# Designing a minibinder for a Moranbacteria exonuclease domain-containing protein

The starting design was a helical minibinder of 71 residues, modelled against an exonuclease domain-containing protein from Candidatus Moranbacteria bacterium, or possibly one domain of it. All structures and binding outcomes here were computed, and none was measured.

Target: MKECILKPFSDDVVFFDAEFTGHDIVNDQLMSIGMVSLDGNREIYFELQYDENQVSEWVRENVVPHLTEEKISREDACERINMFCGNSEPHLVATVNHYDMAFWHKLFTGKKEPIHSIPIDFASMLFAVGLTPAREVRGKKKNFYAQFGIDLDAYQIHNALDDAKLMRDLYIKLSELSE

Starting binder: DEELLRFAADALEILQRYSKSGDPDVRRAARREVVRIHRRMVNRAGEPGTVSPEFQAVSNEFFDLAVSIRR

Here is the predicted structure of the unmutated complex.
Amino acid sequence: MKECILKPFSDDVVFFDAEFTGHDIVNDQLMSIGMVSLDGNREIYFELQYDENQVSEWVRENVVPHLTEEKISREDACERINMFCGNSEPHLVATVNHYDMAFWHKLFTGKKEPIHSIPIDFASMLFAVGLTPAREVRGKKKNFYAQFGIDLDAYQIHNALDDAKLMRDLYIKLSELSE
Amino acid sequence: DEELLRFAADALEILQRYSKSGDPDVRRAARREVVRIHRRMVNRAGEPGTVSPEFQAVSNEFFDLAVSIRR
Repeated sequence: MKECILKPFSDDVVFFDAEFTGHDIVNDQLMSIGMVSLDGNREIYFELQYDENQVSEWVRENVVPHLTEEKISREDACERINMFCGNSEPHLVATVNHYDMAFWHKLFTGKKEPIHSIPIDFASMLFAVGLTPAREVRGKKKNFYAQFGIDLDAYQIHNALDDAKLMRDLYIKLSELSE
Repeated sequence: DEELLRFAADALEILQRYSKSGDPDVRRAARREVVRIHRRMVNRAGEPGTVSPEFQAVSNEFFDLAVSIRR
């Protein structure tokens, strides 16, 4: 294989995950965002104001019960993200990231984004290192994570911050195996 | 399955010896094989069915070995 000009497992990353009312990029809305820094010392979690009528039945049954905080405005969400990112302009890492990035860009419409223009798709990173794509791994997640010494039961499913932390933990394990 | 586990267990003993070689090229080659076998075990663990305690223990040893090899 020819020399690759891109280097995996960059240090200039932050991890994020979001929950949405559904997968209609035009009409659906962000419900929550979780972010964690690579070193684990900074994290944010918040829930956004959304239209209750847009919540799908699956989301109402599986996501909404975990949304227990006062909802904040788009402007407040952007301000918190700006404070989290600071001036470092990190690359955002998310799993199957095209939905997450689309809703992220909607959130920041008309504003300068505090991130590098190149996002990183964690599902594609798994594929590149020869691991089953994240969708199939989710079907047997506990056994998969156990091979890296990660206890999936320590994480709350459908919680955006916990999902971001799980992604960070696996990213670090994979970086330890890389050369 | 049992074939992968038996292969991995046999390979582990050999790879542990090569991982301690004074030759950095030998250590790097051993490390690549340790990582490749661990990856196969990870992908097998993600398939339907249960992972035996022995499979898990050998998989853990492969991960720990890969991290420990001096580059």

The binder sat with its second and third helices against the target. From helix 2, Arg31 hydrogen-bonded to the backbone of target Glu176, Leu177 and Ser178, while His38, Val42 and Ala45 lay along the target helix carrying Asn143, Phe144, Gln147 and Phe148. Binder Arg39 and Asn43 engaged the target's Val129–Thr132 stretch. From helix 3, Gln56 and Ser59 hydrogen-bonded to target Gln147, and Phe63 rested against target Phe148, Lys173 and Leu177.

Each step altered the incumbent, the best design up to that point.

## Step 1: Val42→Ala

Given Val42→Ala, the binder was predicted to bind the target better. Valine, in helix 2, had packed against target Leu131, Phe144, Gln147 and Phe148, and alanine retained all but Leu131. Its small side chain may have let the helix settle more comfortably, and alanine also favors helices more than β-branched valine does. This variant became the incumbent.

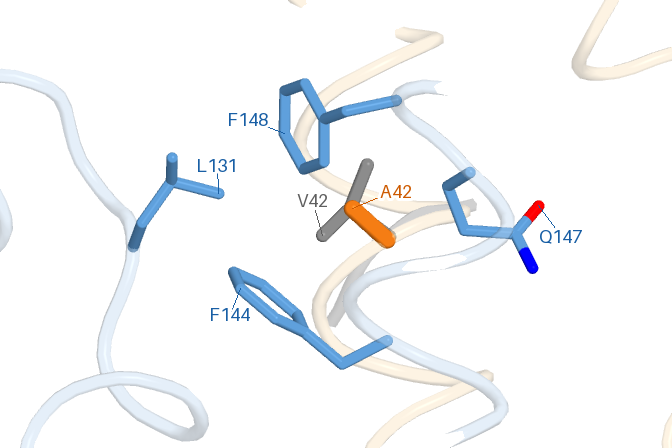
Val42→Ala beside target Leu131, Phe144, Gln147 and Phe148, with the old side chain gray, the new one orange and target residues blue. Each close-up shows one of several predicted models, with close polar atoms joined by dashes; the text goes by what most predictions agree on, which may be fewer bonds.

## Step 2: Pro48→Met + Ser68→Ala

In silico, Pro48→Met + Ser68→Ala raised affinity for the target. Pro48, in the loop after helix 2, had only grazed target Lys140, whereas Met48 hydrogen-bonded through its backbone to target Asn143. Position 68, in helix 3, had no lasting contact either way. Elsewhere, binder Asn43 and Arg71 gained contacts, while Gln56 and Phe63 lost some packing.

Removing proline frees a backbone NH and loosens the loop, which may have helped, but neither substitution was tested alone. Both were carried forward.

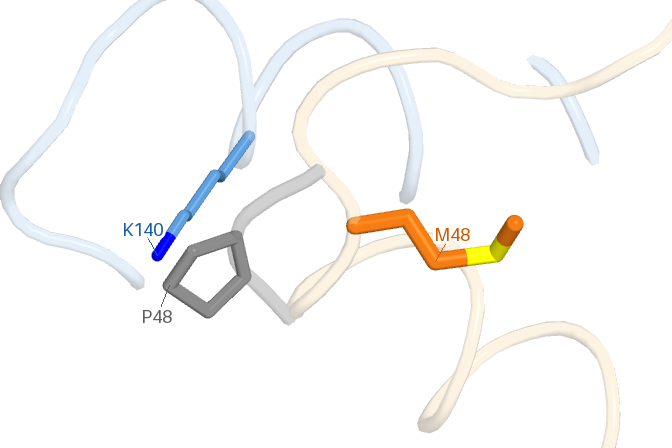
Pro48→Met beside target Lys140.

## Step 3: Arg28→Tyr + Ser59→Trp

Relative to the incumbent, Arg28→Tyr + Ser59→Trp gave a much poorer predicted binder, which could not be reliably placed on the target. Arg28, in helix 2, had made no persistent contact, but Ser59 had hydrogen-bonded to target Gln147. A bulky indole there may have crowded the interface, although the tyrosine could also have contributed. The pair was discarded.

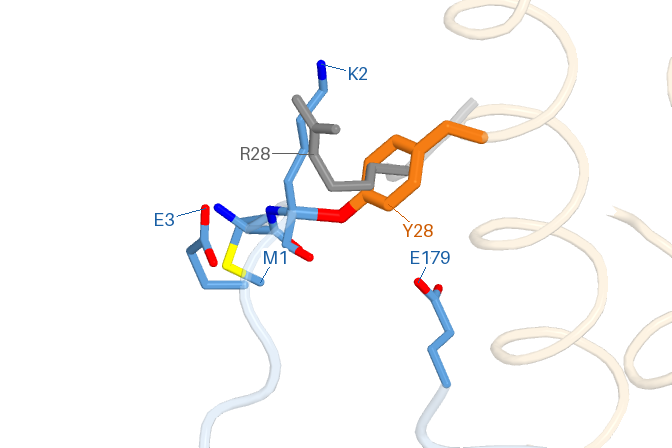
Arg28→Tyr with target Met1, Lys2, Glu3 and Glu179.

## Step 4: Arg31→Glu

With Arg31→Glu, the modelled binder gripped the target far less well. Arginine had donated hydrogen bonds to the backbone of target Glu176, Leu177 and Ser178. Glutamate could not do so, and it brought a negative charge close to target Glu179. Binder Val35 and Arg71 also lost contacts with this C-terminal stretch. Arg31 was retained.

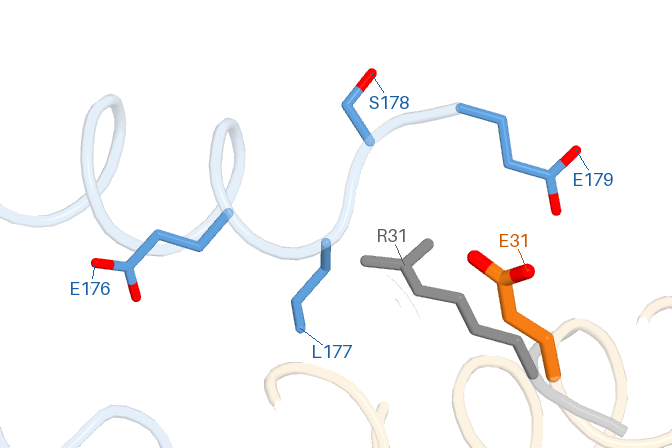
Arg31→Glu beside target Glu176, Leu177, Ser178 and Glu179.

## Step 5: Asp25→Tyr

For Asp25→Tyr, the computed verdict was a roughly equivalent binder. Neither side chain at this helix 2 position held a contact with the target, so the ring apparently had little to offer. Binder Arg71 stopped packing against target Glu179, at no evident cost. The incumbent stood.

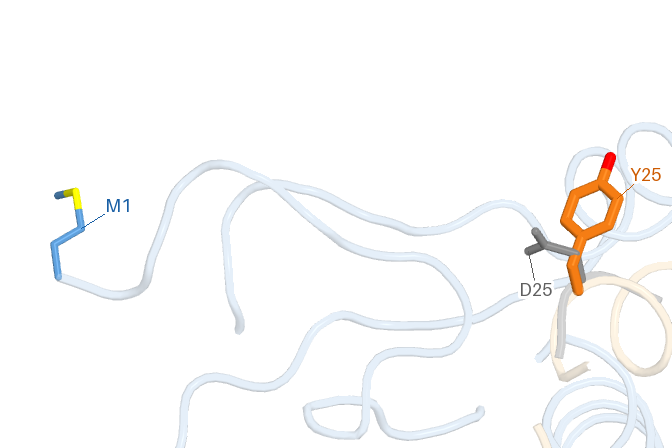
Asp25→Tyr with target Met1.

## Step 6: His38→Asn

When given His38→Asn, the binder was expected to bind far worse. Asparagine preserved histidine's hydrogen bond to the backbone of target Gln147 but lost its packing against target Phe148. Binder Phe63 picked up contact with Phe148, while Gln56 and Arg71 lost hydrogen bonds to the target backbone. The imidazole thus seemed to matter as a packing surface as well as a polar group, and it was kept.

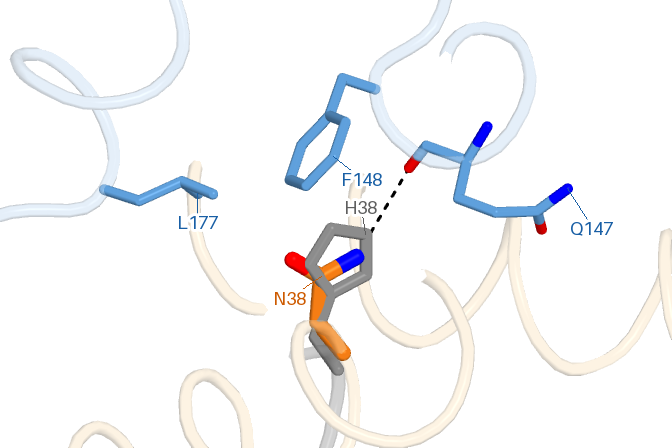
His38→Asn beside target Gln147, Phe148 and Leu177.

## Step 7: Arg31→Leu

In silico, Arg31→Leu sharply lowered affinity. Leucine merely brushed target Leu177 and Glu179, with none of arginine's hydrogen bonds. Binder Arg70 formed new bonds to the nearby target backbone, but Asn43 and Arg71 lost hydrogen bonds. Since a neutral replacement also fared badly, charge repulsion was probably not the whole explanation in step 4: the position appeared to need a long hydrogen-bond donor. The substitution was dropped.

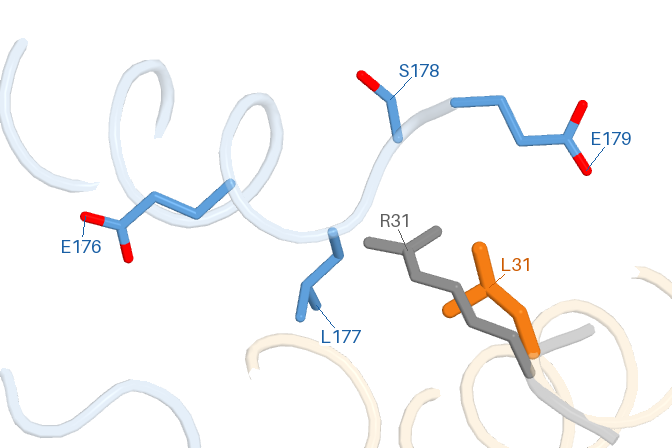
Arg31→Leu beside target Glu176, Leu177, Ser178 and Glu179.

## Step 8: Phe63→Tyr + Arg71→Met

Compared with the incumbent, Phe63→Tyr + Arg71→Met made a binder of similar predicted strength. Tyrosine maintained the packing against target Lys173 and Leu177 and added a hydrogen bond to target Glu176. At the binder's C-terminus, methionine gave up arginine's contacts with target Ser178 and Glu179. Gain and loss may have cancelled, or both may have been small. Neither substitution was adopted.

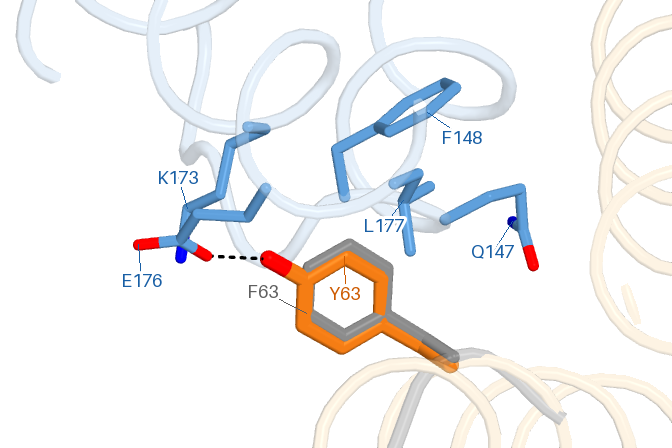
Phe63→Tyr beside target Gln147, Phe148, Lys173, Glu176 and Leu177.

## Step 9: Ala45→Tyr

With Ala45→Tyr, the binder's predicted grip was much weaker. Tyrosine packed against target Asn143 and Gln147, just as alanine had. Binder Val51 lost its contact with Asn143, while Gln56 gained packing against target Ala146. These modest shifts did not explain so large a decline, though the ring may have been too bulky for this end of helix 2. Ala45 remained.

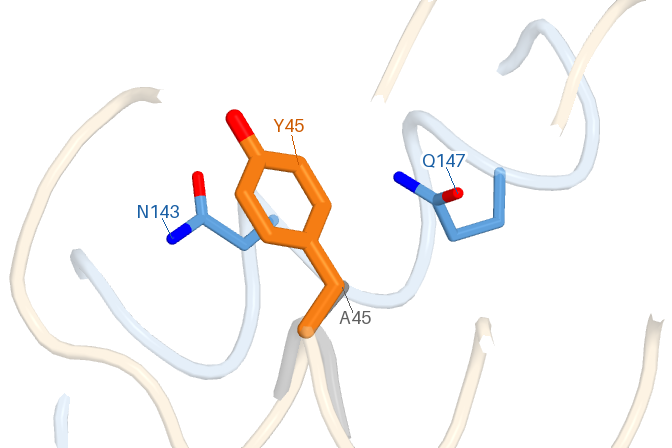
Ala45→Tyr beside target Asn143 and Gln147.

## Step 10: Ala42→Phe + Val51→Arg

The computed verdict on Ala42→Phe + Val51→Arg was a severely impaired binder, with no dependable binding geometry. Ala42 had fitted against target Phe144, Gln147 and Phe148, and loop residue Val51 against target Asn143. Phenylalanine plausibly overfilled a site where alanine had outperformed valine, but its effect could not be separated from that of the long, charged arginine. Both were set aside.

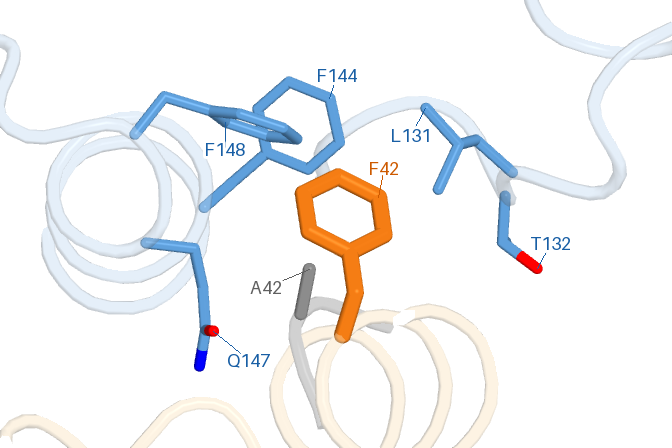
Ala42→Phe beside target Leu131, Thr132, Phe144, Gln147 and Phe148.

## Step 11: Gly46→Glu

Given Gly46→Glu, the binder was predicted to bind worse. Glycine, at the end of helix 2, had hydrogen-bonded through its backbone to target Arg135. Glutamate instead bonded to the backbone of target Ala134 and packed against Ala134, Lys140 and Phe144. Binder Ala45 gained a backbone hydrogen bond to target Asn143, but Asn43 lost one to target Thr132. The added contacts apparently did not repay the disturbance along this target loop, and Gly46 stayed.

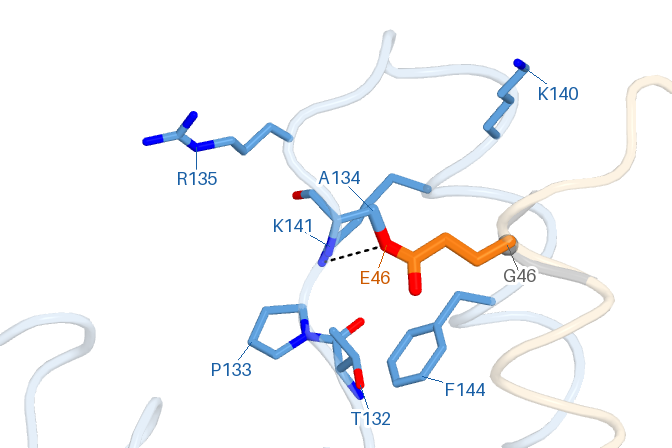
Gly46→Glu beside target Thr132, Pro133, Ala134, Arg135, Lys140, Lys141 and Phe144.

## Step 12: Phe55→Met

In silico, Phe55→Met left affinity essentially unaltered. Phenylalanine, in helix 3, had scarcely reached target Gln147, and methionine made no sustained contact. Exchanging hydrophobic residues at the margin of the interface evidently mattered little. The incumbent was unchanged.

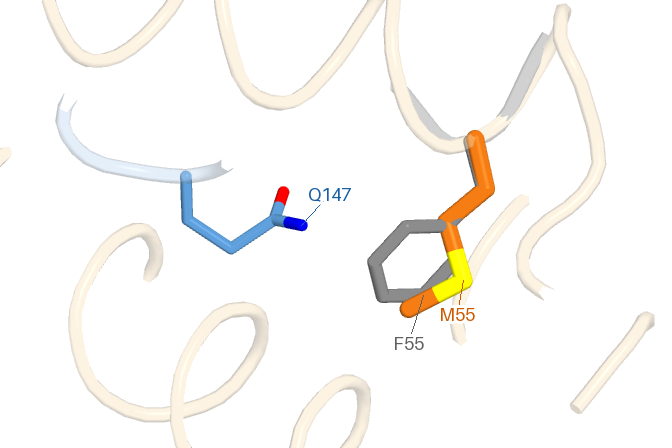
Phe55→Met beside target Gln147.

## Step 13: Asp25→Ser + Ala42→Asn

Relative to the incumbent, Asp25→Ser + Ala42→Asn yielded a far poorer predicted binder, with no convincing placement on the target. Position 25 had lain outside the interface and tolerated tyrosine, so suspicion fell on Asn42, although it was not tested alone. A larger, polar amide would be costly to bury against target Phe144 and Phe148. The pair was rejected.

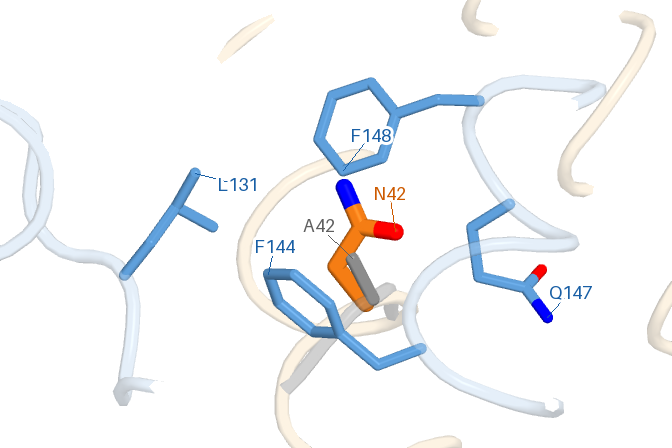
Ala42→Asn beside target Leu131, Phe144, Gln147 and Phe148.

## Step 14: Ala45→Glu + Asn60→Arg

With Ala45→Glu + Asn60→Arg, the modelled grip was far worse and the binding geometry uncertain. Ala45 had packed against target Asn143 and Gln147, whereas Asn60, in helix 3, had only skimmed target Ala146. Together with step 9, this suggested limited room at position 45, but the arginine could not be ruled out as a cause. Neither was kept.

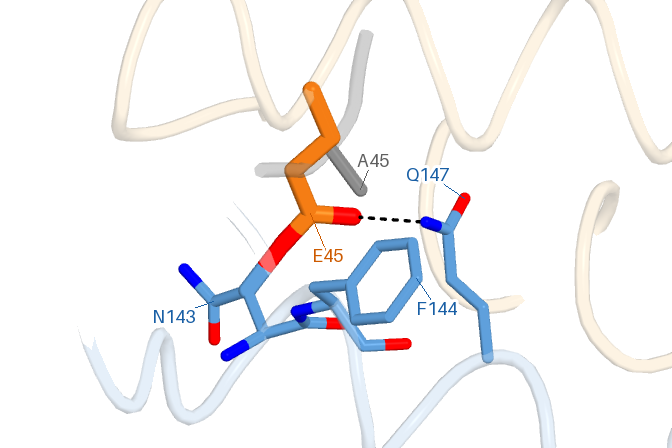
Ala45→Glu beside target Asn143, Phe144 and Gln147.

## Step 15: Phe55→Tyr

For Phe55→Tyr, the predicted verdict was a comparable binder. Tyrosine, like phenylalanine, only grazed target Gln147, and its hydroxyl found no steady partner on the target. Binder Arg71 again lost its packing against target Glu179 without apparent penalty. The incumbent was retained.

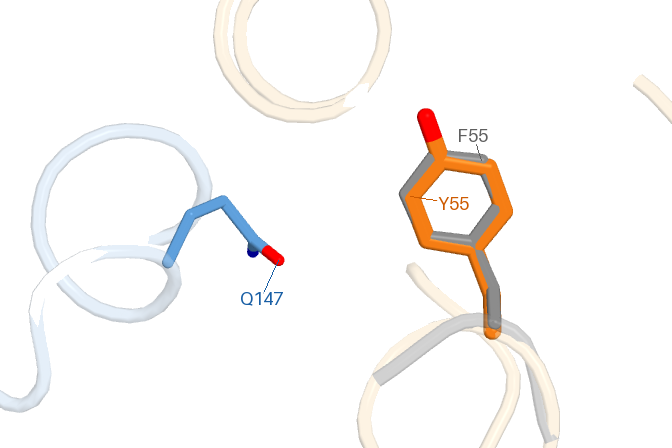
Phe55→Tyr beside target Gln147.

## The final design

The best design came from step 2 and carried Val42→Ala + Pro48→Met + Ser68→Ala. It was predicted to bind far better than the starting design, and its interface was modelled with confidence.

Final binder: DEELLRFAADALEILQRYSKSGDPDVRRAARREVVRIHRRMANRAGEMGTVSPEFQAVSNEFFDLAVAIRR

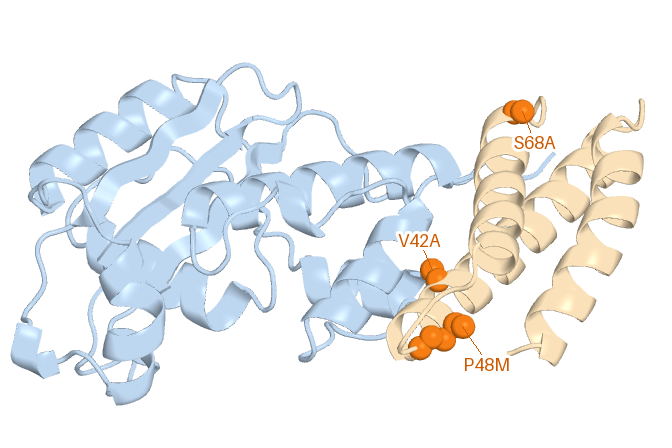
The final complex, with the target pale blue, the binder pale orange and the side chains that differ from the start as orange spheres.

## What this target wants from a binder

The predictions favored a close fit between binder helix 2 and the target's Asn143–Phe148 surface, with alanine at binder positions 42 and 45 and a ring that both packs and hydrogen-bonds, histidine, at 38. They also favored arginine at 31, donating hydrogen bonds to the target's C-terminal backbone, and glycine over glutamate at 46. Met48 and Ala68 were favored as a pair.

Binder Arg39 and Asn43 held the target's Val129–Thr132 stretch, and Gln56 and Ser59 supplied polar partners for target Gln147, though none was varied alone. An aromatic residue at 63 covered target Lys173 and Leu177. Positions 25 and 55 tolerated the single substitutions tried, without predicted benefit.

The models argued against replacing Arg31 with an acidic or hydrophobic residue, shrinking His38 to asparagine, or enlarging the side chains at 42, 45 and 46, even when doing so added contacts.